Client: What surface of the target does this nanobody cover?

Consultant: A mostly helical patch, mixing aromatic and charged side chains, on a polymerase nucleotidyl transferase domain-containing protein from a viral metagenome. The structures and binding outcomes here are all predictions, with no experimental measurements behind them.

Client: The target sequence is: METTRNKLPEKVELFFQELSEYLDKKLLYYGSVQRRDYFEGKSDIDVDIFTDNENSTITKLQHFLDKPKERFKKIIWRLNHNNQVVYGYKIYYTSPEKDFQVEFAIYNEKYKKGVLKEHLKKTVLPFYAIWLLTILKFFYYQLHLIDKSTFTYIKKLIMTHGIGLPHDDFVVLK

The starting nanobody is: QVQLQESGGGLVQPGGSLRLSCAASGTISSDHPLGWYRQAPGKERELVASINGAGKTLYAESVEGRFTISRDNVKNTLYLQMNSLKPEDTAMYYCRDYRSGSWGQGTQVTVSS

Structure prediction before any mutation:
């Protein structure tokens, strides 16, 4: 989705607007930023970028973020819905003020249809899953009542076993 | 908001040189890249050159070796030195800092014999 369903702070919107112009690429948002369980400043913003030239796009993104190329992780991903093998690159970015964080994923255009279909499953969740995730995030981010390992485990349970979402298999290269 | 004003464009012969200037109304960004973009008639706007806060430069393949981006933090000015100009470099040139908000008027560069 080329826009976010959650309203982002103006600073964050300007960051993405300028990045999109700099790359000459559409930024496609998925995950919690498109759902009601999004916690501003706490939840990651998940972004897909599709390109005909991964090296050029990575170089521009590296330059924009001022991060070394080694921060990009090469991944192999087998899509659950069609078993297509997808190659891509990921980088996690935290703003200098640490007030927002983004996971960028870069894929070749040929994978666009398959990747977007898979990410739709993470973007559109049943209402009860959104409610459970909201409660979990409230206890973790606001009340600080659970540790990170417990948070990660319960979140995984909600996503994979509690609501039947497929488990994603990534292999990180390098 | 930082306002940027482009200047230095004009008509030159192939093989000629121009130096574009981009004067800022305040301190130019040290946290994000500054860039020169160009747009030829009927084409999309493209990034030509950028310089980030660490001073690292990036160039489009079509201009590498011929164009040089630089910044003067005292004068709050961004420059684009364009050498060995080709007719294909004919375009409206724009400078950009992410805080600009919108594109300015630009400066026209025309390379023709």
């Amino acid at each position: 989705m080329e826009t976010t369903r959650n309203k982002l702070p103006e600073k964050v919107e300007l960051f993405f607007q300028e990045l999109s112009e700099y790359l000459d690429k559409k930024l496609l948002y998925y995950g919690s930023v498109q759902r009601r369980d999004y916690f501003e400043g706490k939840s990651d913003i998940d972004v897909d970028i599709f390109t005909d030239n991964e090296n050029s796009t990575i170089t521009k993104l590296q330059h924009f973020l001022d991060k070394p190329k080694e921060r990009f992780k090469k991944i192999i991903w087998r899509l659950n819905h069609n078993n297509q093998v997808v190659y891509g690159y990921k980088i996690y970015y935290t703003s200098p003020e640490k007030d927002f964080q983004v996971e960028f994923a870069i894929y070749n255009e040929k994978y666009k249809k398959g990747v977007l279909k898979e990410h739709l499953k993470k973007t559109v969740l049943p209402f009860y899953a959104i409610w459970l995730l909201t409660i979990l995030k409230f206890f973790y981010y606001q009340l600080h009542l659970i540790d990170k390992s417990t948070f990660t485990y319960i979140k995984k349970l909600i996503m994979t076993h509690g609501i039947g979402l497929p488990h994603d298999d990534f292999v990180v290269l390098k | 908001q930082v306002q940027l004003q482009e200047s230095g464009g004009g008509l030159v012969q192939p093989g000629g040189s121009l130096r574009l200037s981009c004067a800022a109304s305040g301190t130019i960004s040290s946290d994000h890249p500054l860039g020169w973009y160009r747009q030829a008639p009927g084409k999309e706007r493209e990034l030509v050159a950028s310089i980030n806060g660490a001073g690292k430069t990036l160039y489009a393949e079509s201009v590498e070796g011929r164009f040089t981006i630089s910044r003067d933090n005292v004068k709050n000015t961004l420059y684009l030195q364009m050498n060995s100009l080709k007719p294909e470099d004919t375009a409206m040139y724009y400078c950009r800092d992410y805080r600009s908000g919108s594109w300015g008027q630009g400066t026209q560069v025309t390379v023709s014999s």

How do they meet?

Consultant: Numbering each chain sequentially, the binder's P33 in CDR1 rests against target Y22 and F64. In CDR2, S50 hydrogen-bonds to target Y22, while N52 and L58 lie against target H63. In CDR3, R96 and Y98 meet target E18. Each candidate is compared with the template, meaning the best design so far.

Client: With L58I, would the binder hold the target more firmly?

Consultant: No, less firmly, by prediction. The binder's L58 lies against target K60 and H63. Isoleucine is similarly hydrophobic but branches nearer the backbone, so shape may matter here. This candidate cannot be placed reliably, leaving its contacts unknown.

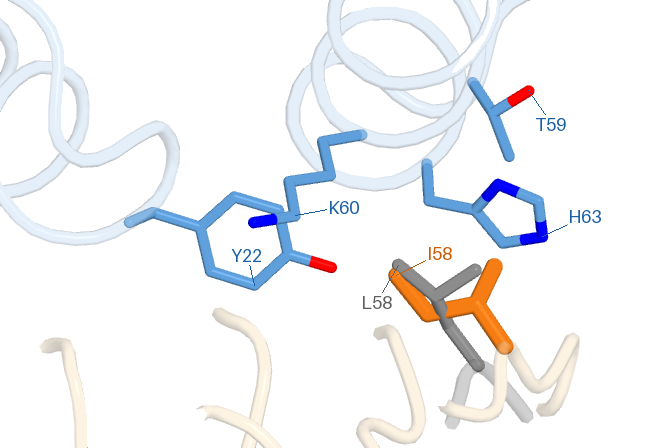
L58I beside target Y22, T59, K60 and H63, with the old side chain gray, the new one orange and target residues blue. Here and below, any dashes link polar atoms that lie close in one sampled model; only those that persist from model to model count as bonds in the text.

Client: With L58N, is binding lost, kept or gained?

Consultant: Predicted binding declines sharply. No dependable arrangement emerges, but a shorter, polar amide probably cannot replace leucine's hydrophobic contact with target H63 and the carbon chain of K60.

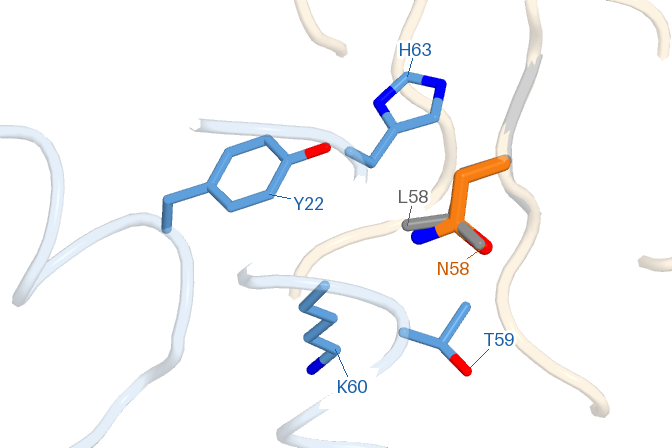
L58N laid onto the template's pose, with target Y22, T59, K60 and H63.

Client: Is the binder improved by N52M/G101Y?

Consultant: It appears not; modelled binding is much worse. The binder's N52 sits against target H63, while G101 in CDR3 only grazes target Q17. Both substitutions add bulk that might crowd the interface, but the new contacts are uncertain and neither can be blamed alone.

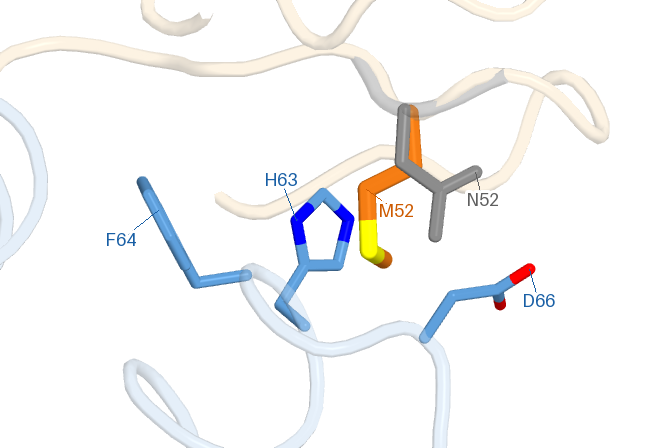
N52M laid onto the template's pose, with target H63, F64 and D66.

Client: If we swap in L58M, does the binder hold on any differently?

Consultant: Yes, its predicted hold weakens, and its placement is unclear. Methionine is hydrophobic, but longer and more flexible. Taken with isoleucine and asparagine, this suggests that the surface at target K60 and H63 suits leucine's particular shape.

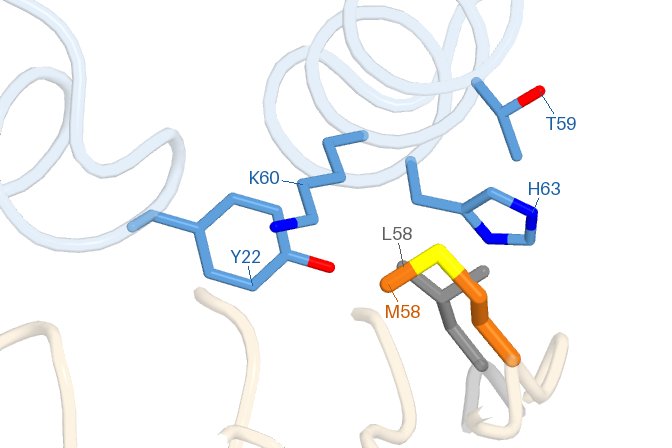
L58M with target Y22, T59, K60 and H63.

Client: True or false: A54K would boost affinity.

Consultant: False; computed affinity goes down. The binder's A54, in CDR2, just brushes target D66. Lysine might seem a natural partner for that acid, but no trustworthy structure shows them pairing, and the contacts leave the decline unexplained.

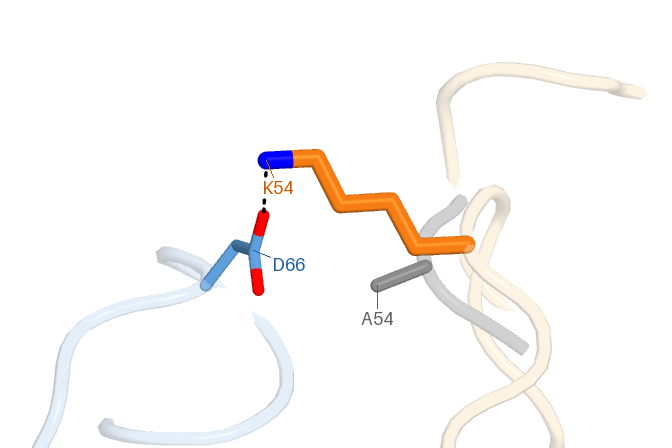
A54K with target D66.

Client: Would P33L/G101F give a firmer hold?

Consultant: No, the expected hold is about the same. Like proline, the binder's L33 touches target Y22 and F64. Its F101 reaches target L14 and E18, and its Y98 gains target Y22, but its R96 stops resting against E18. These changes may offset each other, and the starting design remains the template.

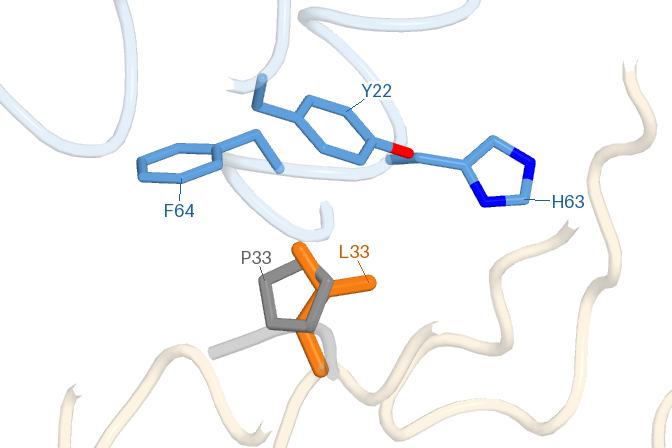
P33L with target Y22, H63 and F64.

Client: Is binding lost or gained with A54P/Y98R?

Consultant: It falls steeply in the prediction, with no clear bound arrangement. Proline could strain CDR2 near target D66, while arginine removes the binder's aromatic ring from target E18. Offering that acid an opposite charge is not enough in this pairing.

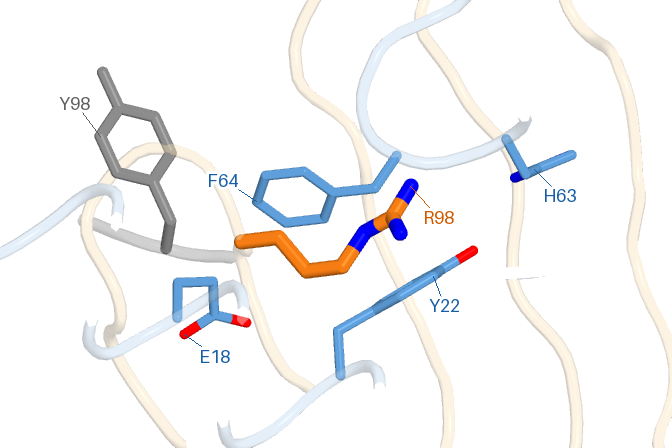
Y98R laid onto the template's pose, with target E18, Y22, H63 and F64.

Client: Does N52Q/T57Q improve the binder?

Consultant: Apparently not; predicted binding worsens greatly. In CDR2, N52 leans on target H63 and T57 scarcely reaches it. Glutamine keeps asparagine's amide but extends it by a carbon, perhaps too far. The new geometry is unresolved, and either substitution could be responsible.

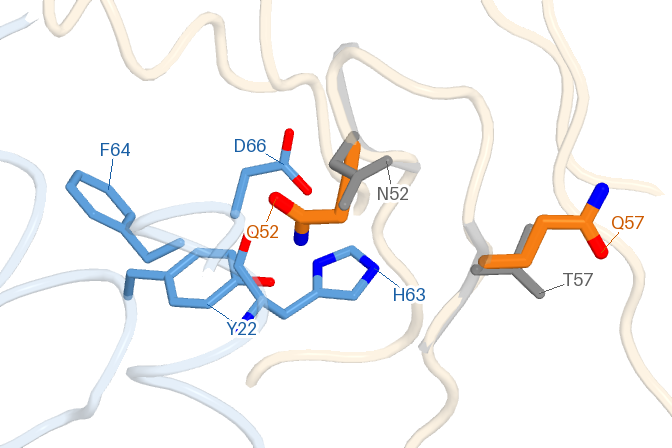
N52Q/T57Q laid onto the template's pose, with target Y22, H63, F64 and D66.

Client: Does swapping in S50G/Y98E change the hold?

Consultant: Yes, the modelled hold is far weaker, and the binder finds no convincing position. Glycine removes the hydroxyl that bonds to target Y22, and glutamate replaces a ring with a negative charge beside target E18. Both are plausible costs.

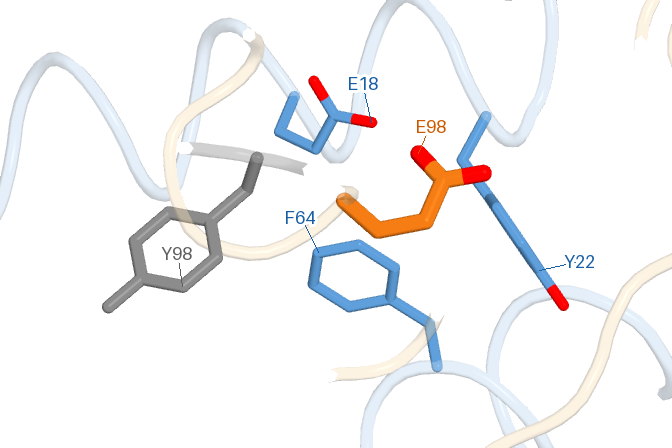
Y98E laid onto the template's pose, with target E18, Y22 and F64.

Client: True or false: S50D/L58D would raise affinity.

Consultant: False; predicted affinity drops a long way. The binder's S50 and L58 fit against target Y22, K60 and H63. Although the new contacts are unknown, burying carboxylates there probably costs more in lost hydration than target K60 could repay.

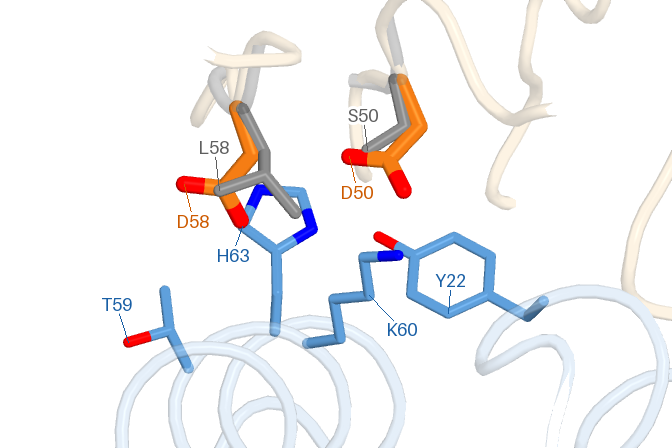
S50D/L58D laid onto the template's pose, with target Y22, T59, K60 and H63.

Client: With P33V/A54S, would the binder hold on more firmly?

Consultant: Yes, far more firmly by prediction, and this becomes the template. The binder's V33 keeps the contact with target Y22 and F64, while S54 now hydrogen-bonds to target D66 through both backbone and side chain. Its N52 also settles against D66, and its W103 bonds to target E21, though R96 no longer leans on target E18. A small hydroxyl donor seems well suited to D66, but neither substitution is tested alone, so the credit belongs to the pair.

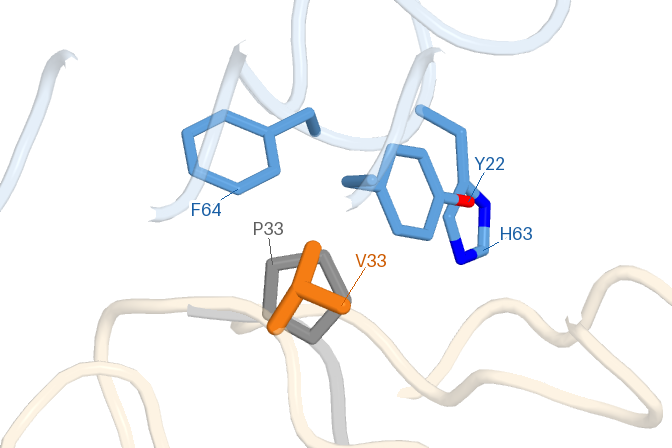
P33V with target Y22, H63 and F64.

Client: With N52D, is binding lost, kept or gained?

Consultant: Computed binding declines severely. In the new template, the binder's N52 hydrogen-bonds to target D66 and the backbone of target H63. Aspartate has nearly the same shape, but lacks the amide's donor hydrogens and would bring a negative charge to D66. That likely explains the loss, though this candidate's placement is uncertain.

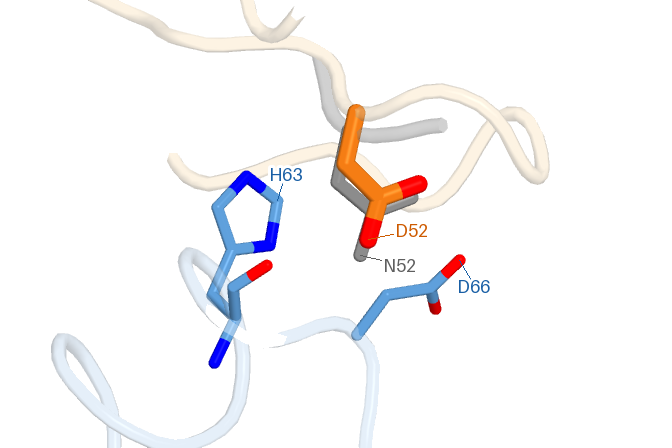
N52D laid onto the template's pose, with target H63 and D66.

Client: Is the binder improved by G101K?

Consultant: It appears so; predicted binding strengthens, and G101K joins the template. Where glycine has no lasting contact, the binder's K101 lies against target E21, plausibly suiting that acidic stretch. The binder also shifts: its H32 hydrogen-bonds to target E18, and its K56 forms a salt bridge with target D66. In exchange, framework L47 leaves target Y22, and the binder's N52 and S54 give up some contact with D66. The gain may owe much to this rearrangement.

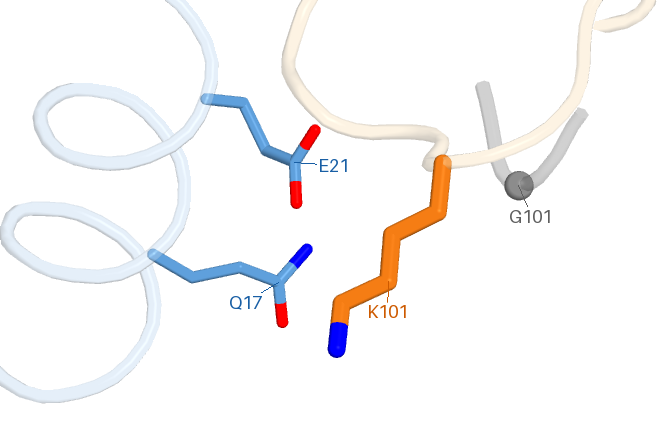
G101K with target Q17 and E21, the old binder laid onto the new pose.

Client: If we swap in S30K, is the hold any different?

Consultant: Not really; it is predicted to stay about level. Neither serine nor lysine at this CDR1 position engages the target consistently. The binder's R99 loses its backbone hydrogen bond to target Q17 at no evident cost, and the template stays unchanged.

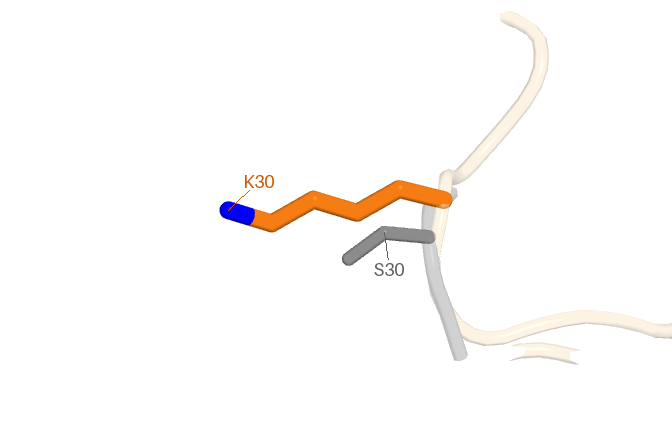
S30K, with no target residue close enough to be drawn.

Client: True or false: S50D/R99M would boost affinity.

Consultant: False; expected affinity is much lower, with no reliable structure. The template's S50 hydrogen-bonds to target Y22 and H63, and its R99, in CDR3, lies against target E18. Methionine removes a positive charge beside that acid, and aspartate may fit poorly in serine's place. Both candidates carrying S50D fare badly, but each has another substitution too.

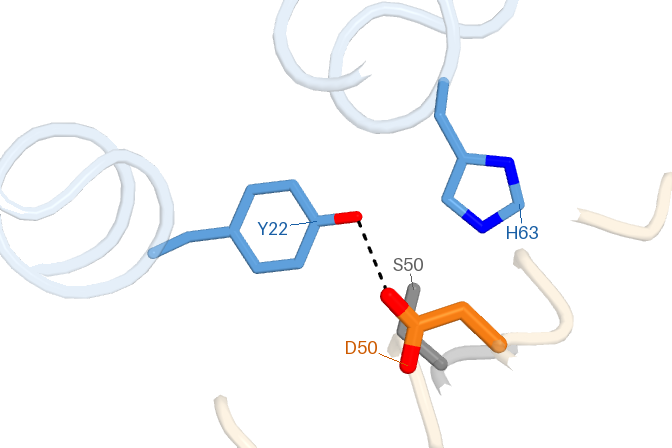
S50D with target Y22 and H63.

Client: Would K101Y make the binder hold more firmly?

Consultant: No, less firmly, as modelled. The binder's Y101 trades target E21 for a hydrogen bond to target E10 and contact with L14. Binder L47 and S54 regain earlier contacts, but K56 loses its salt bridge, L58 leaves target T59, and Y98 leaves target E21. Framework E44 also comes near the like-charged target D24. Tyrosine's new contacts seem not to repay these costs.

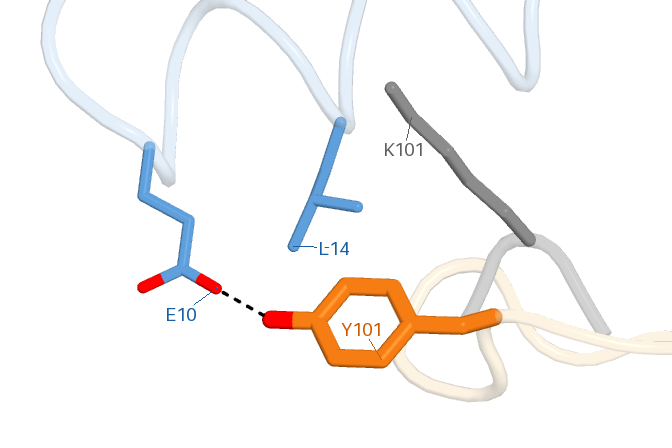
K101Y with target E10 and L14, the old binder laid onto the new pose.

Client: Is binding lost or gained with G55D?

Consultant: Predicted binding declines. Neither residue at this CDR2 position keeps contact with the target, yet the binder's R99 leaves target Q17 and E18, and its K101 leaves target E21, while L47 returns to target Y22. Local contacts do not explain this; the loop may need glycine's flexibility.

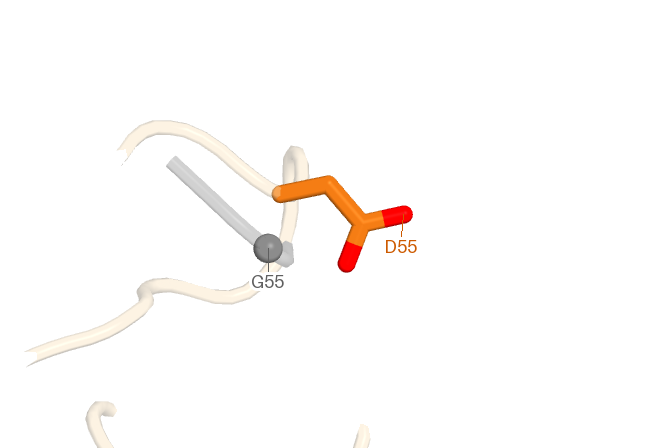
G55D, with no target residue close enough to be drawn.

Client: Which design comes out best overall?

Consultant: The one carrying P33V/A54S/G101K. It is predicted to bind far better than the start, with moderate confidence in its interface. Its sequence is: QVQLQESGGGLVQPGGSLRLSCAASGTISSDHVLGWYRQAPGKERELVASINGSGKTLYAESVEGRFTISRDNVKNTLYLQMNSLKPEDTAMYYCRDYRSKSWGQGTQVTVSS

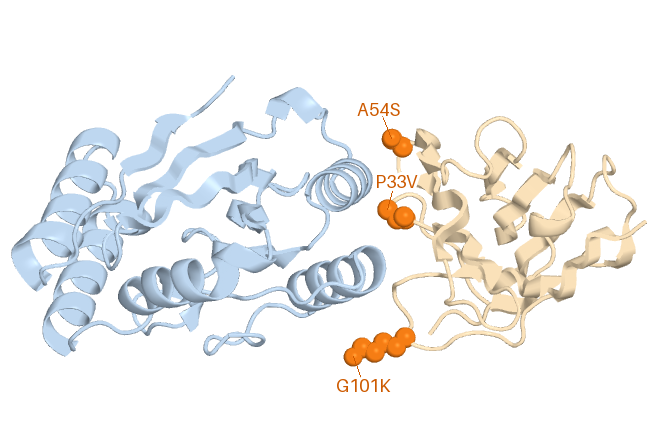
The whole final complex, target pale blue and binder pale orange, with the P33V/A54S/G101K side chains as orange spheres.

Client: So what does this target want from a binder?

Consultant: At the centre, the predictions favor a close fit: binder V33 against target Y22 and F64, aromatic Y98 against target E21 and Y22, a small hydroxyl at S50 for target Y22 and H63, and leucine at 58 against target T59 and H63. Around target D66, they favor hydrogen-bond donors and positive charge, supplied by the binder's N52, S54 and K56. Along target E18 and E21, they favor the binder's polar H32 and basic R96, R99 and K101.

They argue against replacing the binder's N52 or L58, putting aspartate into CDR2, or exchanging K101 for tyrosine, and, less certainly, against replacing S50 or Y98. Positive charge also needs the right place: lysine improves predicted binding at binder position 101, changes little at 30 and weakens it at 54.